# Design review: a minibinder for thioredoxin-dependent peroxiredoxin

The target is a thioredoxin-dependent peroxiredoxin from Pseudomonadota.

Target sequence: MNLPQDLTLASTSAAPFTPARLQGQWTVLYFYPKDATPGCTSEGCAFRDLHPDFRALEAQVIGVSRDSIASHEKFRTKQQFPFELVSDPEEILCRAFDVIKEKHNYGKTYMGIERSTFLLNPQGEVVRAWRKVKVAGHAEEVLQALRAAQG

Starting binder: GEEEELKLYYKAVDNVVKKAKKELSKKELKVFRIYADAMADNRDDETYIVDLLMEDLFENSDEYGDFTDDVFKKMDKYFKELKKEFKKLQ

Structure prediction before any mutation:
Amino acid sequence: MNLPQDLTLASTSAAPFTPARLQGQWTVLYFYPKDATPGCTSEGCAFRDLHPDFRALEAQVIGVSRDSIASHEKFRTKQQFPFELVSDPEEILCRAFDVIKEKHNYGKTYMGIERSTFLLNPQGEVVRAWRKVKVAGHAEEVLQALRAAQG
Amino acid sequence: GEEEELKLYYKAVDNVVKKAKKELSKKELKVFRIYADAMADNRDDETYIVDLLMEDLFENSDEYGDFTDDVFKKMDKYFKELKKEFKKLQ
């Protein structure tokens, strides 16, 4: 992927997100459509519940959506997510990972985030991608893939 | 304040559920309430919230029993009515 070197995005972490955040440790970078919807809550809670296992493997988890930083702070606080949420309202990060897709839902067509997850190595290189993610079982599948990639 | 606004929101939910009972099953009303909670968390977001909630519901409908298109249309209708009812009570 090709990120502007000077990209700065609001994040629930103490420092803004920059491409440098993807260097130096393994990263689970997941993209979800909308804060506080039941599916996105289930996905975030699954990553939260496995977060100690990700940290034991020296991997960070980062969630990304187009929601405002204020929405992200409310969502993170309510669900007690131990990982950061990055606000990408202009779709810069989303488009770099090619997750904005045409969606067809019961007679409507629109452009939106296709639920996706990427596993990046400490050099910031994508080593595994999941697209059109179904939430059930996904976070565990990602954890297993992380173990395999480190092995 | 926020607490009073939230009470009015859930009063609006109850009012809409009374109407929706005529067309939605008990199981479907339970799902409606799950999504009404999500709408409460996003009540300051006026743009496309109903569409985004319907997307979430559609994508996860197998968890709730794979609703028909007719049920999805009714859900969309009653979420829009909820938005209107909440405005009315304010």
């Amino acid at each position: 992927m090709n990120l502007p070197q000077d990209l700065t995005l609001a994040s629930t972490s103490a420092a803004p997100f920059t491409p440098a955040r993807l260097q130096g440790q393994w990263t689970v970078l997941y993209f979800y459509p909308k804060d506080a919807t039941p599916g996105c809550t289930s996905e975030g809670c699954a990553f939260r519940d496995l977060h100690p296992d990700f940290r034991a493997l020296e991997a960070q988890v980062i969630g990304v959506s187009r929601d405002s930083i204020a929405s992200h702070e409310k969502f993170r606080t309510k669900q007690q997510f131990p990982f950061e949420l990055v606000s990408d309202p202009e779709e810069i990060l989303c488009r770099a990972f090619d997750v904005i897709k045409e969606k067809h839902n019961y007679g409507k067509t629109y452009m939106g985030i296709e639920r996706s997850t990427f596993l990046l190595n400490p050099q910031g290189e994508v080593v595994r991608a999941w697209r059109k993610v179904k939430v059930a079982g996904h976070a565990e599948e990602v954890l297993q893939a992380l173990r395999a990639a480190q092995g | 304040g926020e607490e009073e606004e939230l009470k009015l929101y859930y009063k609006a939910v109850d009012n809409v559920v009374k109407k929706a009972k005529k067309e939605l099953s008990k199981k479907e009303l339970k799902v409606f309430r799950i999504y009404a909670d999500a709408m409460a968390d996003n009540r300051d977001d006026e743009t496309y919230i109903v569409d985004l909630l319907m997307e979430d519901l559609f994508e996860n409908s197998d968890e709730y029993g794979d609703f028909t298109d007719d049920v999805f249309k009714k859900m969309d209708k009653y979420f829009k009515e909820l938005k209107k009812e909440f405005k009315k009570l304010q």

All structures and binding effects described here come from computational prediction, not laboratory measurement.

## 1. Asn60Met

Binder Asn60, in helix 3, only grazed target Gly39 and Arg115. According to the structural model, Asn60Met increased binding, and the variant became the running best. Methionine packed against target Gly39 and Val135. Its flexible, nonpolar chain probably filled space that asparagine had left open, outweighing a few contacts lost elsewhere.

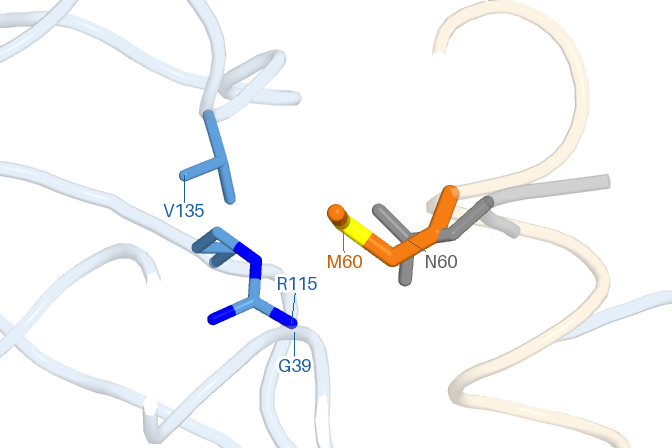
Asn60Met near target Gly39, Arg115 and Val135, with the old side chain gray, the new one orange and target residues blue. Dashes in these pictures mark polar contacts in a single prediction; the description keeps to bonds found in a majority of the models.

## 2. Tyr48Phe and Glu55Tyr

Binder loop residue Tyr48 rested on target Lys34, while Glu55 in helix 3 paired with target Lys103 and touched Tyr110. Together, the edits were predicted to weaken binding sharply. The binder shifted, placing Phe48 on target Ala36 and Thr37, while Tyr55 met target Pro33 and Tyr110 and hydrogen-bonded to Arg66. Losing the acid beside Lys103 may have been costly.

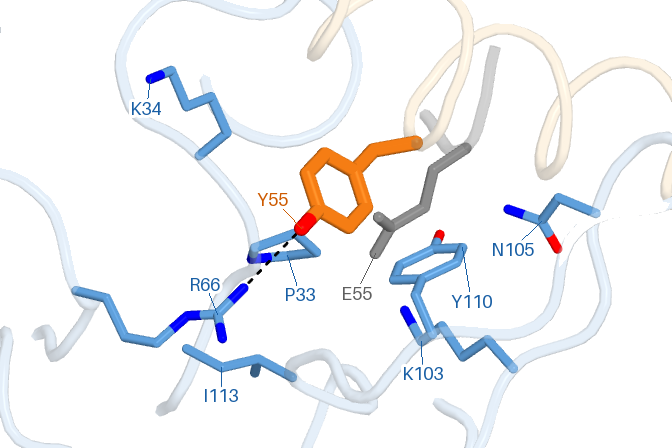
Glu55Tyr with target residues including Pro33, Arg66, Lys103 and Tyr110.

## 3. Ile34Ala and Ala38Arg

Binder Ile34 and Ala38, in helix 2, both lay against target Pro38. The variant showed greatly reduced predicted binding. The model could not place it reliably, so its contacts were unknown. Removing nonpolar surface, or crowding the proline with a long charged chain, could each have been responsible.

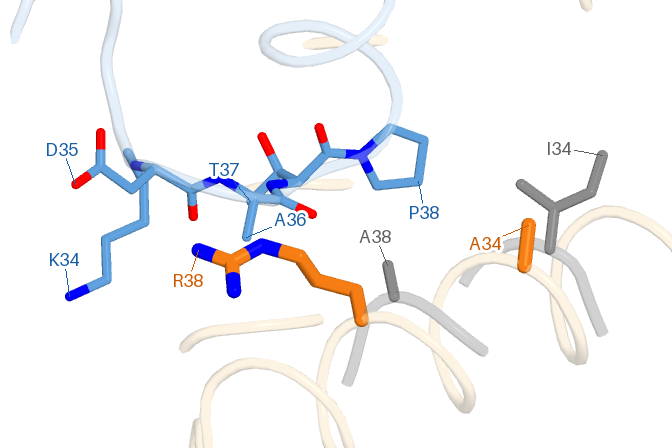
Ile34Ala and Ala38Arg, overlaid on the earlier pose, near target Ala36, Thr37 and Pro38.

## 4. Asp41Tyr and Tyr48Leu

Binder Asp41, in helix 2, formed a salt bridge with target Lys78, and Tyr48 touched target Lys34. With both edits in place, the modelled binder fell far short of the running best. In an altered pose, Tyr41 packed on target Ala36 and Lys78, and Leu48 on target Tyr110. Ring packing may have been a poor substitute for charge pairing, although either edit could have done the damage.

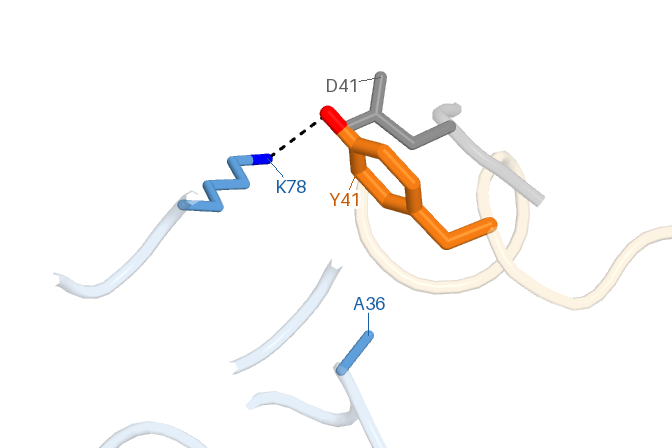
Asp41Tyr beside target Ala36 and Lys78.

## 5. Ala38Asn and Asp76Glu

Binder Ala38 sat on target Pro38. Asp76, in helix 4, hydrogen-bonded to target Tyr106 and paired with Lys108. Of the running best and this variant, the running best was by far the better predicted binder. Asn38 kept the proline contact and added a hydrogen bond to the backbone of target Ala36, while Glu76 retained only its Tyr106 hydrogen bond. Burying a polar amide against proline may have hurt, as may the lost salt bridge.

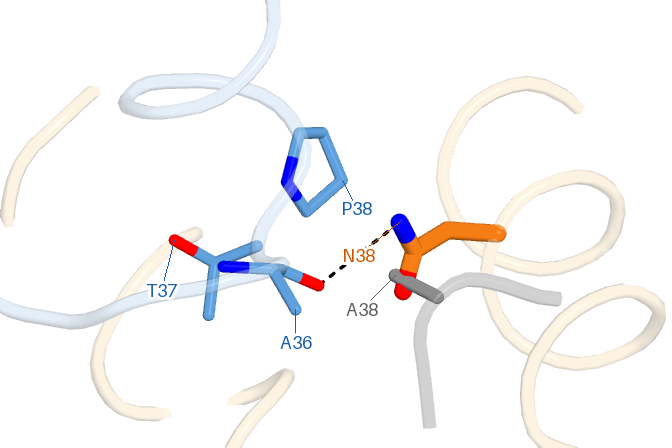
Ala38Asn with target Ala36, Thr37 and Pro38.

## 6. Met60Trp and Phe72Met

Binder Met60 covered target Gly39 and Val135, and Phe72 in helix 4 leaned on target Tyr106. Predicted binding under these edits was severely impaired. Both positions kept their partners, and Trp60 also reached target Ser42, but binder Ile34 left target Pro38 and binder Asp62 lost its bridge to target Lys134. Tryptophan may have been too bulky, or methionine a poorer partner for tyrosine than an aromatic ring.

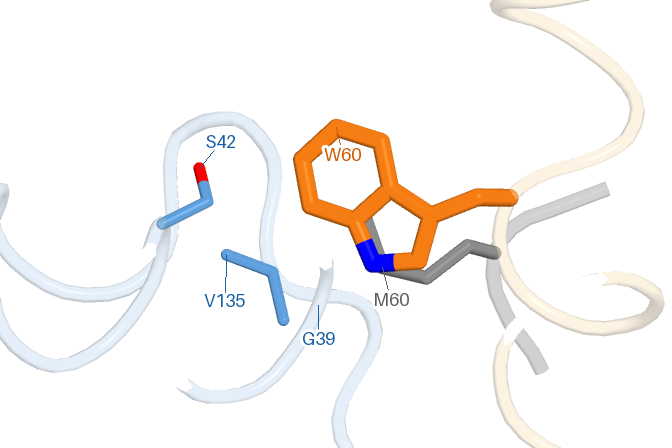
Met60Trp near target Gly39, Ser42 and Val135.

## 7. Asp56Tyr and Glu63Leu

In helix 3, binder Asp56 hydrogen-bonded to target Thr37 and the Gly39 backbone and paired with Arg115. Binder Glu63 just brushed target Ala136. According to the model, the edits decreased binding greatly. The pose changed, leaving Tyr56 without a stable partner and Leu63 only skimming target Gly39. A large ring probably could not reproduce the compact carboxylate's hydrogen bonds.

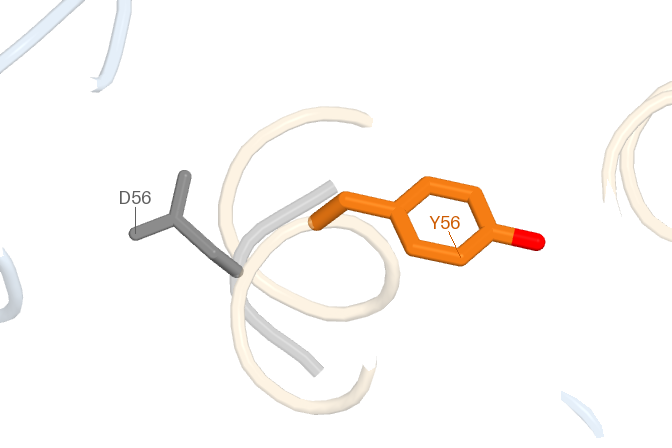
Asp56Tyr, with the old binder overlaid on the new pose and no target residue near enough to draw.

## 8. Glu55Ile and Asp56Ser

Binder Glu55 and Asp56 supplied the negative charges facing target Lys103 and Arg115, with Asp56 also bonding to target Thr37 and Gly39. The computational screen predicted much weaker binding. The binder moved, Ile55 settled on target Lys34 and Tyr110, and Ser56 made no lasting contact. Neutralizing adjacent acids probably removed an anchor against this basic surface.

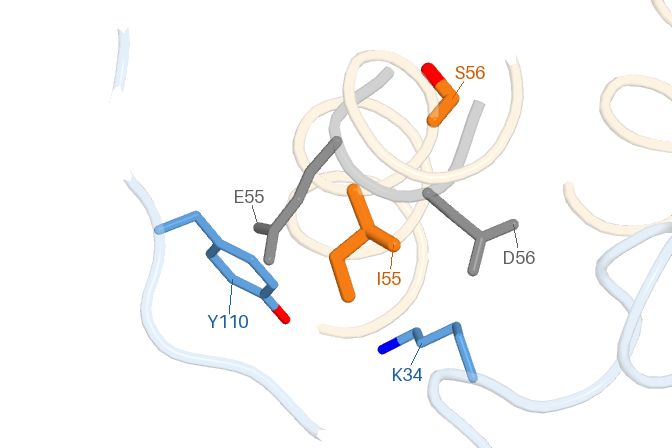
Glu55Ile and Asp56Ser near target Lys34 and Tyr110, with the old binder overlaid on the new pose.

## 9. Tyr35His, Tyr48Met and Glu59Asp

Binder Tyr35 in helix 2 touched target Pro38, Tyr48 touched target Lys34, and Glu59 in helix 3 paired with target Lys103 and Arg115. The variant showed improved predicted binding and became the running best. His35 stayed on the proline, Met48 lay across target Ala36 and Thr37, and Asp59 kept only the Lys103 pairing. Binder Asp45 also regained a salt bridge to target Lys34. Methionine may have fitted this target loop well, but the gain belonged to the edits as a group.

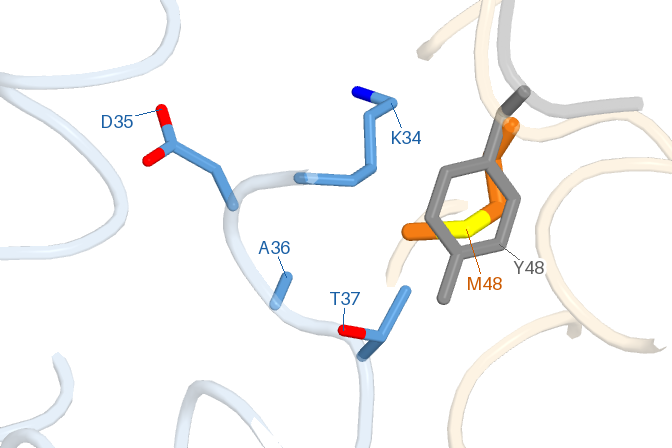
Tyr48Met alongside target Lys34, Asp35, Ala36 and Thr37.

## 10. Met48Trp and Tyr64Leu

Binder Met48 packed on target Ala36 and Thr37, while Tyr64 in helix 3 lightly touched target Pro38 and Gly39. With these edits, the binder was predicted to underperform the running best. Trp48 kept the same partners, Leu64 had no steady one, and binder Asp41 lost its bridge to target Lys78. The bulky indole may have disturbed neighboring contacts, though the loss of Tyr64 could also have mattered.

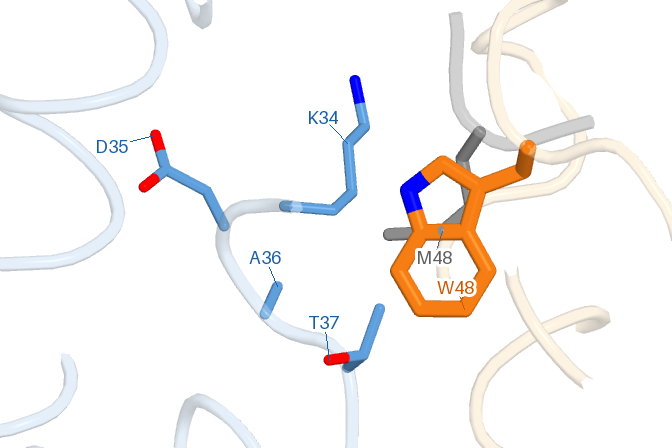
Met48Trp alongside target Lys34, Asp35, Ala36 and Thr37.

## 11. Met48Ala and Lys73Glu

Binder Met48 covered target Ala36 and Thr37, and Lys73 in helix 4 rested on target Tyr106. Between the two designs, the prediction strongly favored the running best. Glu73 still touched the tyrosine, but Ala48 lost hold of the target, and the hydrogen bond from binder Thr47 to target Lys34 disappeared. Alanine was probably too short, although the charge reversal was not tested separately.

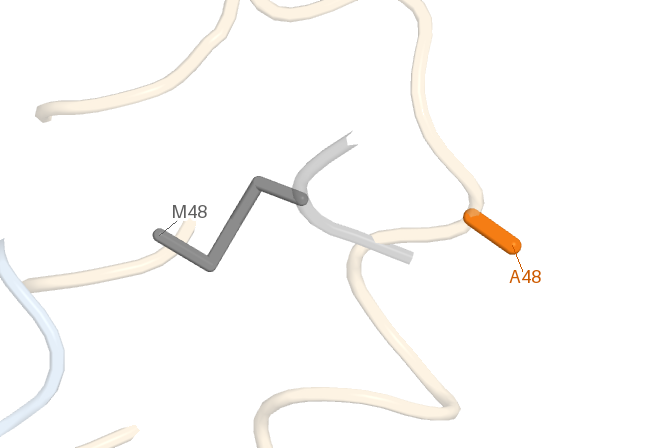
Met48Ala, with the old binder overlaid on the new pose and no target residue near enough to draw.

## 12. Leu52Thr and Glu55Asp

Binder Leu52, in helix 3, packed on target Lys34. Glu55 paired with target Lys103 and hydrogen-bonded to Tyr110. Predicted binding improved, and both edits were carried forward. Thr52 stayed on Lys34 and Asp55 kept the Lys103 salt bridge, while binder Asp59 switched from target Lys103 to Arg115. Giving each acid its own basic partner may have helped. Unlike tyrosine or isoleucine, aspartate preserved the charge at position 55.

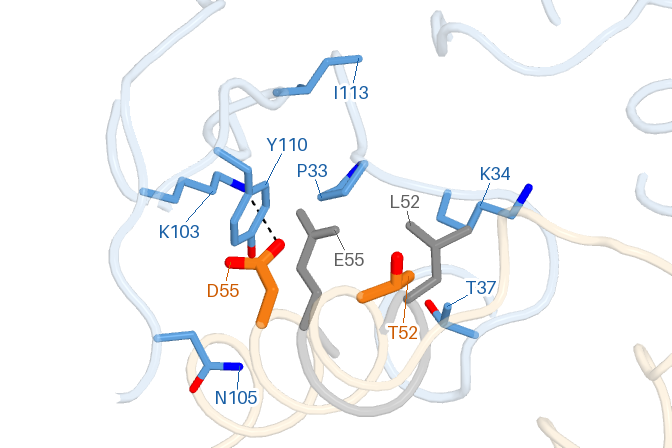
Leu52Thr and Glu55Asp with target residues including Lys34, Lys103 and Tyr110.

## 13. Met48Tyr

In the running best, binder Met48 touched target Lys34, Ala36 and Thr37. According to the model, restoring the original tyrosine decreased binding. Tyr48 still packed on target Lys34 and Thr37 and hydrogen-bonded to the Ala36 backbone, so the contacts did not readily explain the decline. This single edit did isolate a preference for methionine over tyrosine, perhaps for its flexibility.

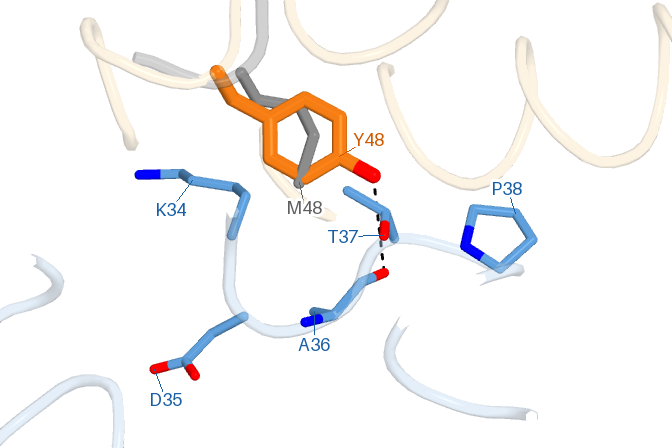
Met48Tyr with target residues including Lys34, Ala36 and Thr37.

## 14. Thr68Ser and Asp76Glu

Binder loop residue Thr68 had no regular contact with the target, and Asp76 now only packed on target Tyr106. The edits were predicted to strengthen binding, making this variant the running best. Ser68 remained off the interface, Glu76 formed a salt bridge with target Lys108, and binder Tyr64 gained a hydrogen bond to the target's Gly39 backbone. Glutamate's extra reach may have helped here. However, the same edit made no such bridge in variant 5, so any benefit seemed to depend on its surroundings.

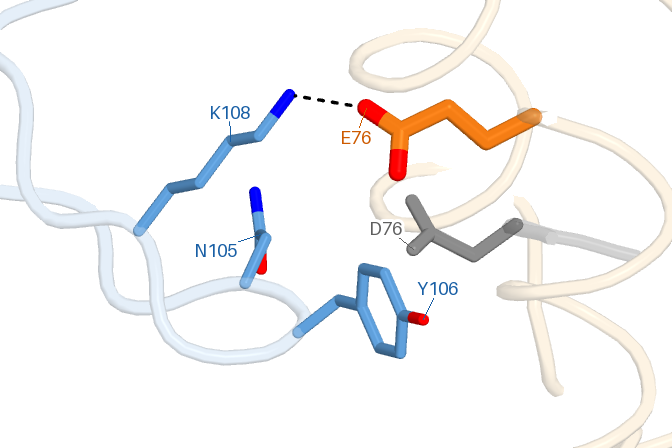
Asp76Glu near target Asn105, Tyr106 and Lys108.

## 15. Asp41Ser and Asp56Leu

Binder Asp41 paired with target Lys78, and Asp56 hydrogen-bonded to target Thr37 and the Gly39 backbone. The variant showed much lower predicted binding. In a displaced pose, Ser41 touched target Ser71 and Leu56 merely packed on target Thr37, while salt bridges to target Lys34 and Lys108 also broke. Leucine resembles aspartate in shape but cannot hydrogen-bond through its side chain, which probably compounded the loss of charge.

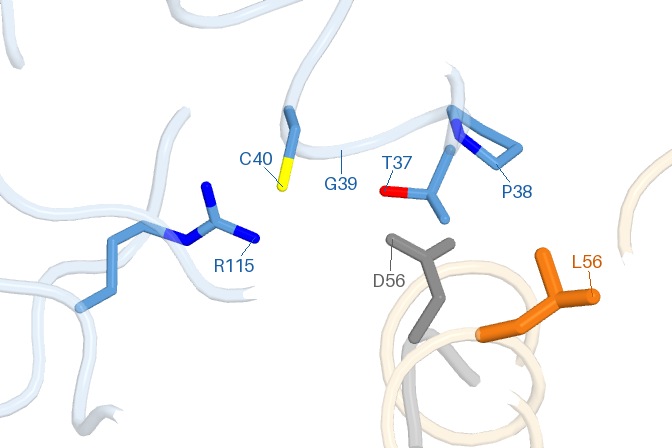
Asp56Leu with target Thr37, Pro38, Gly39, Cys40 and Arg115.

## 16. Met48Asn and Phe58Ser

Binder Met48 lay on target Ala36 and Thr37, and Phe58 in helix 3 on target Asn105 and Tyr106. With these edits, the binder was expected to perform far worse than the running best. The pose moved, Asn48 had no persistent contact, and Ser58 made only a backbone hydrogen bond to target Lys134. Small polar residues probably could not replace the nonpolar packing at these sites.

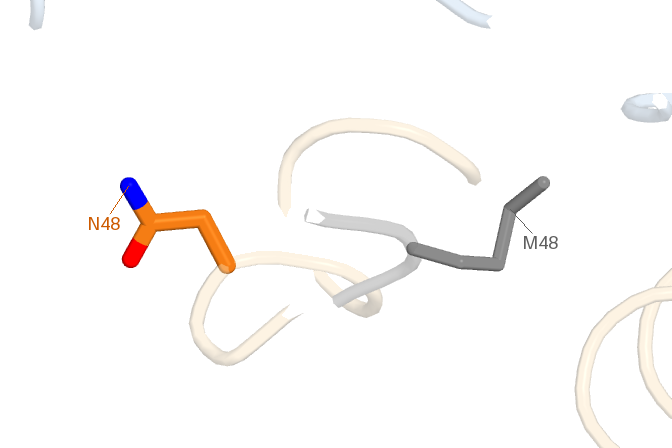
Met48Asn, with the old binder overlaid on the new pose and no target residue near enough to draw.

## The best design

Variant 14 was the best overall, with a confidently modelled interface and far better predicted binding than the start. It carried Tyr35His, Tyr48Met, Leu52Thr, Glu55Asp, Glu59Asp, Asn60Met, Thr68Ser and Asp76Glu.

Final binder: GEEEELKLYYKAVDNVVKKAKKELSKKELKVFRIHADAMADNRDDETMIVDTLMDDLFDMSDEYGDFSDDVFKKMEKYFKELKKEFKKLQ

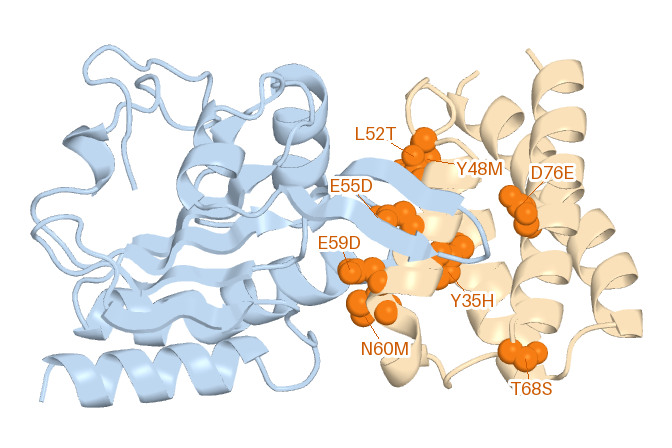
The final complex, with the target pale blue, the binder pale orange and side chains that differ from the start as orange spheres.

## What this target wants

The predictions favored acids facing the target's basic residues. Binder Asp41 paired with target Lys78, Asp45 with Lys34, Asp51 and Glu76 with Lys108, Asp55 with Lys103, Asp59 with Arg115, and Asp62 with Lys134. Binder Asp56 added hydrogen bonds to target Thr37 and Gly39. Every variant that removed the acid at binder position 41, 55 or 56 fared far worse, although each included a second edit.

They also favored well-fitted packing: binder Ile34, His35 and Ala38 around target Pro38, and binder Phe58 and Phe72 against target Tyr106. The clearest single-edit evidence supported methionine at binder position 60, on target Gly39 and Val135, and at position 48, on target Ala36 and Thr37.

The paired edits argued, less directly, against tryptophan at either methionine site, small side chains at binder positions 34, 48 and 58, and larger polar ones at position 38. Added contacts rarely sufficed, and every variant that shifted the pose was predicted to bind far worse.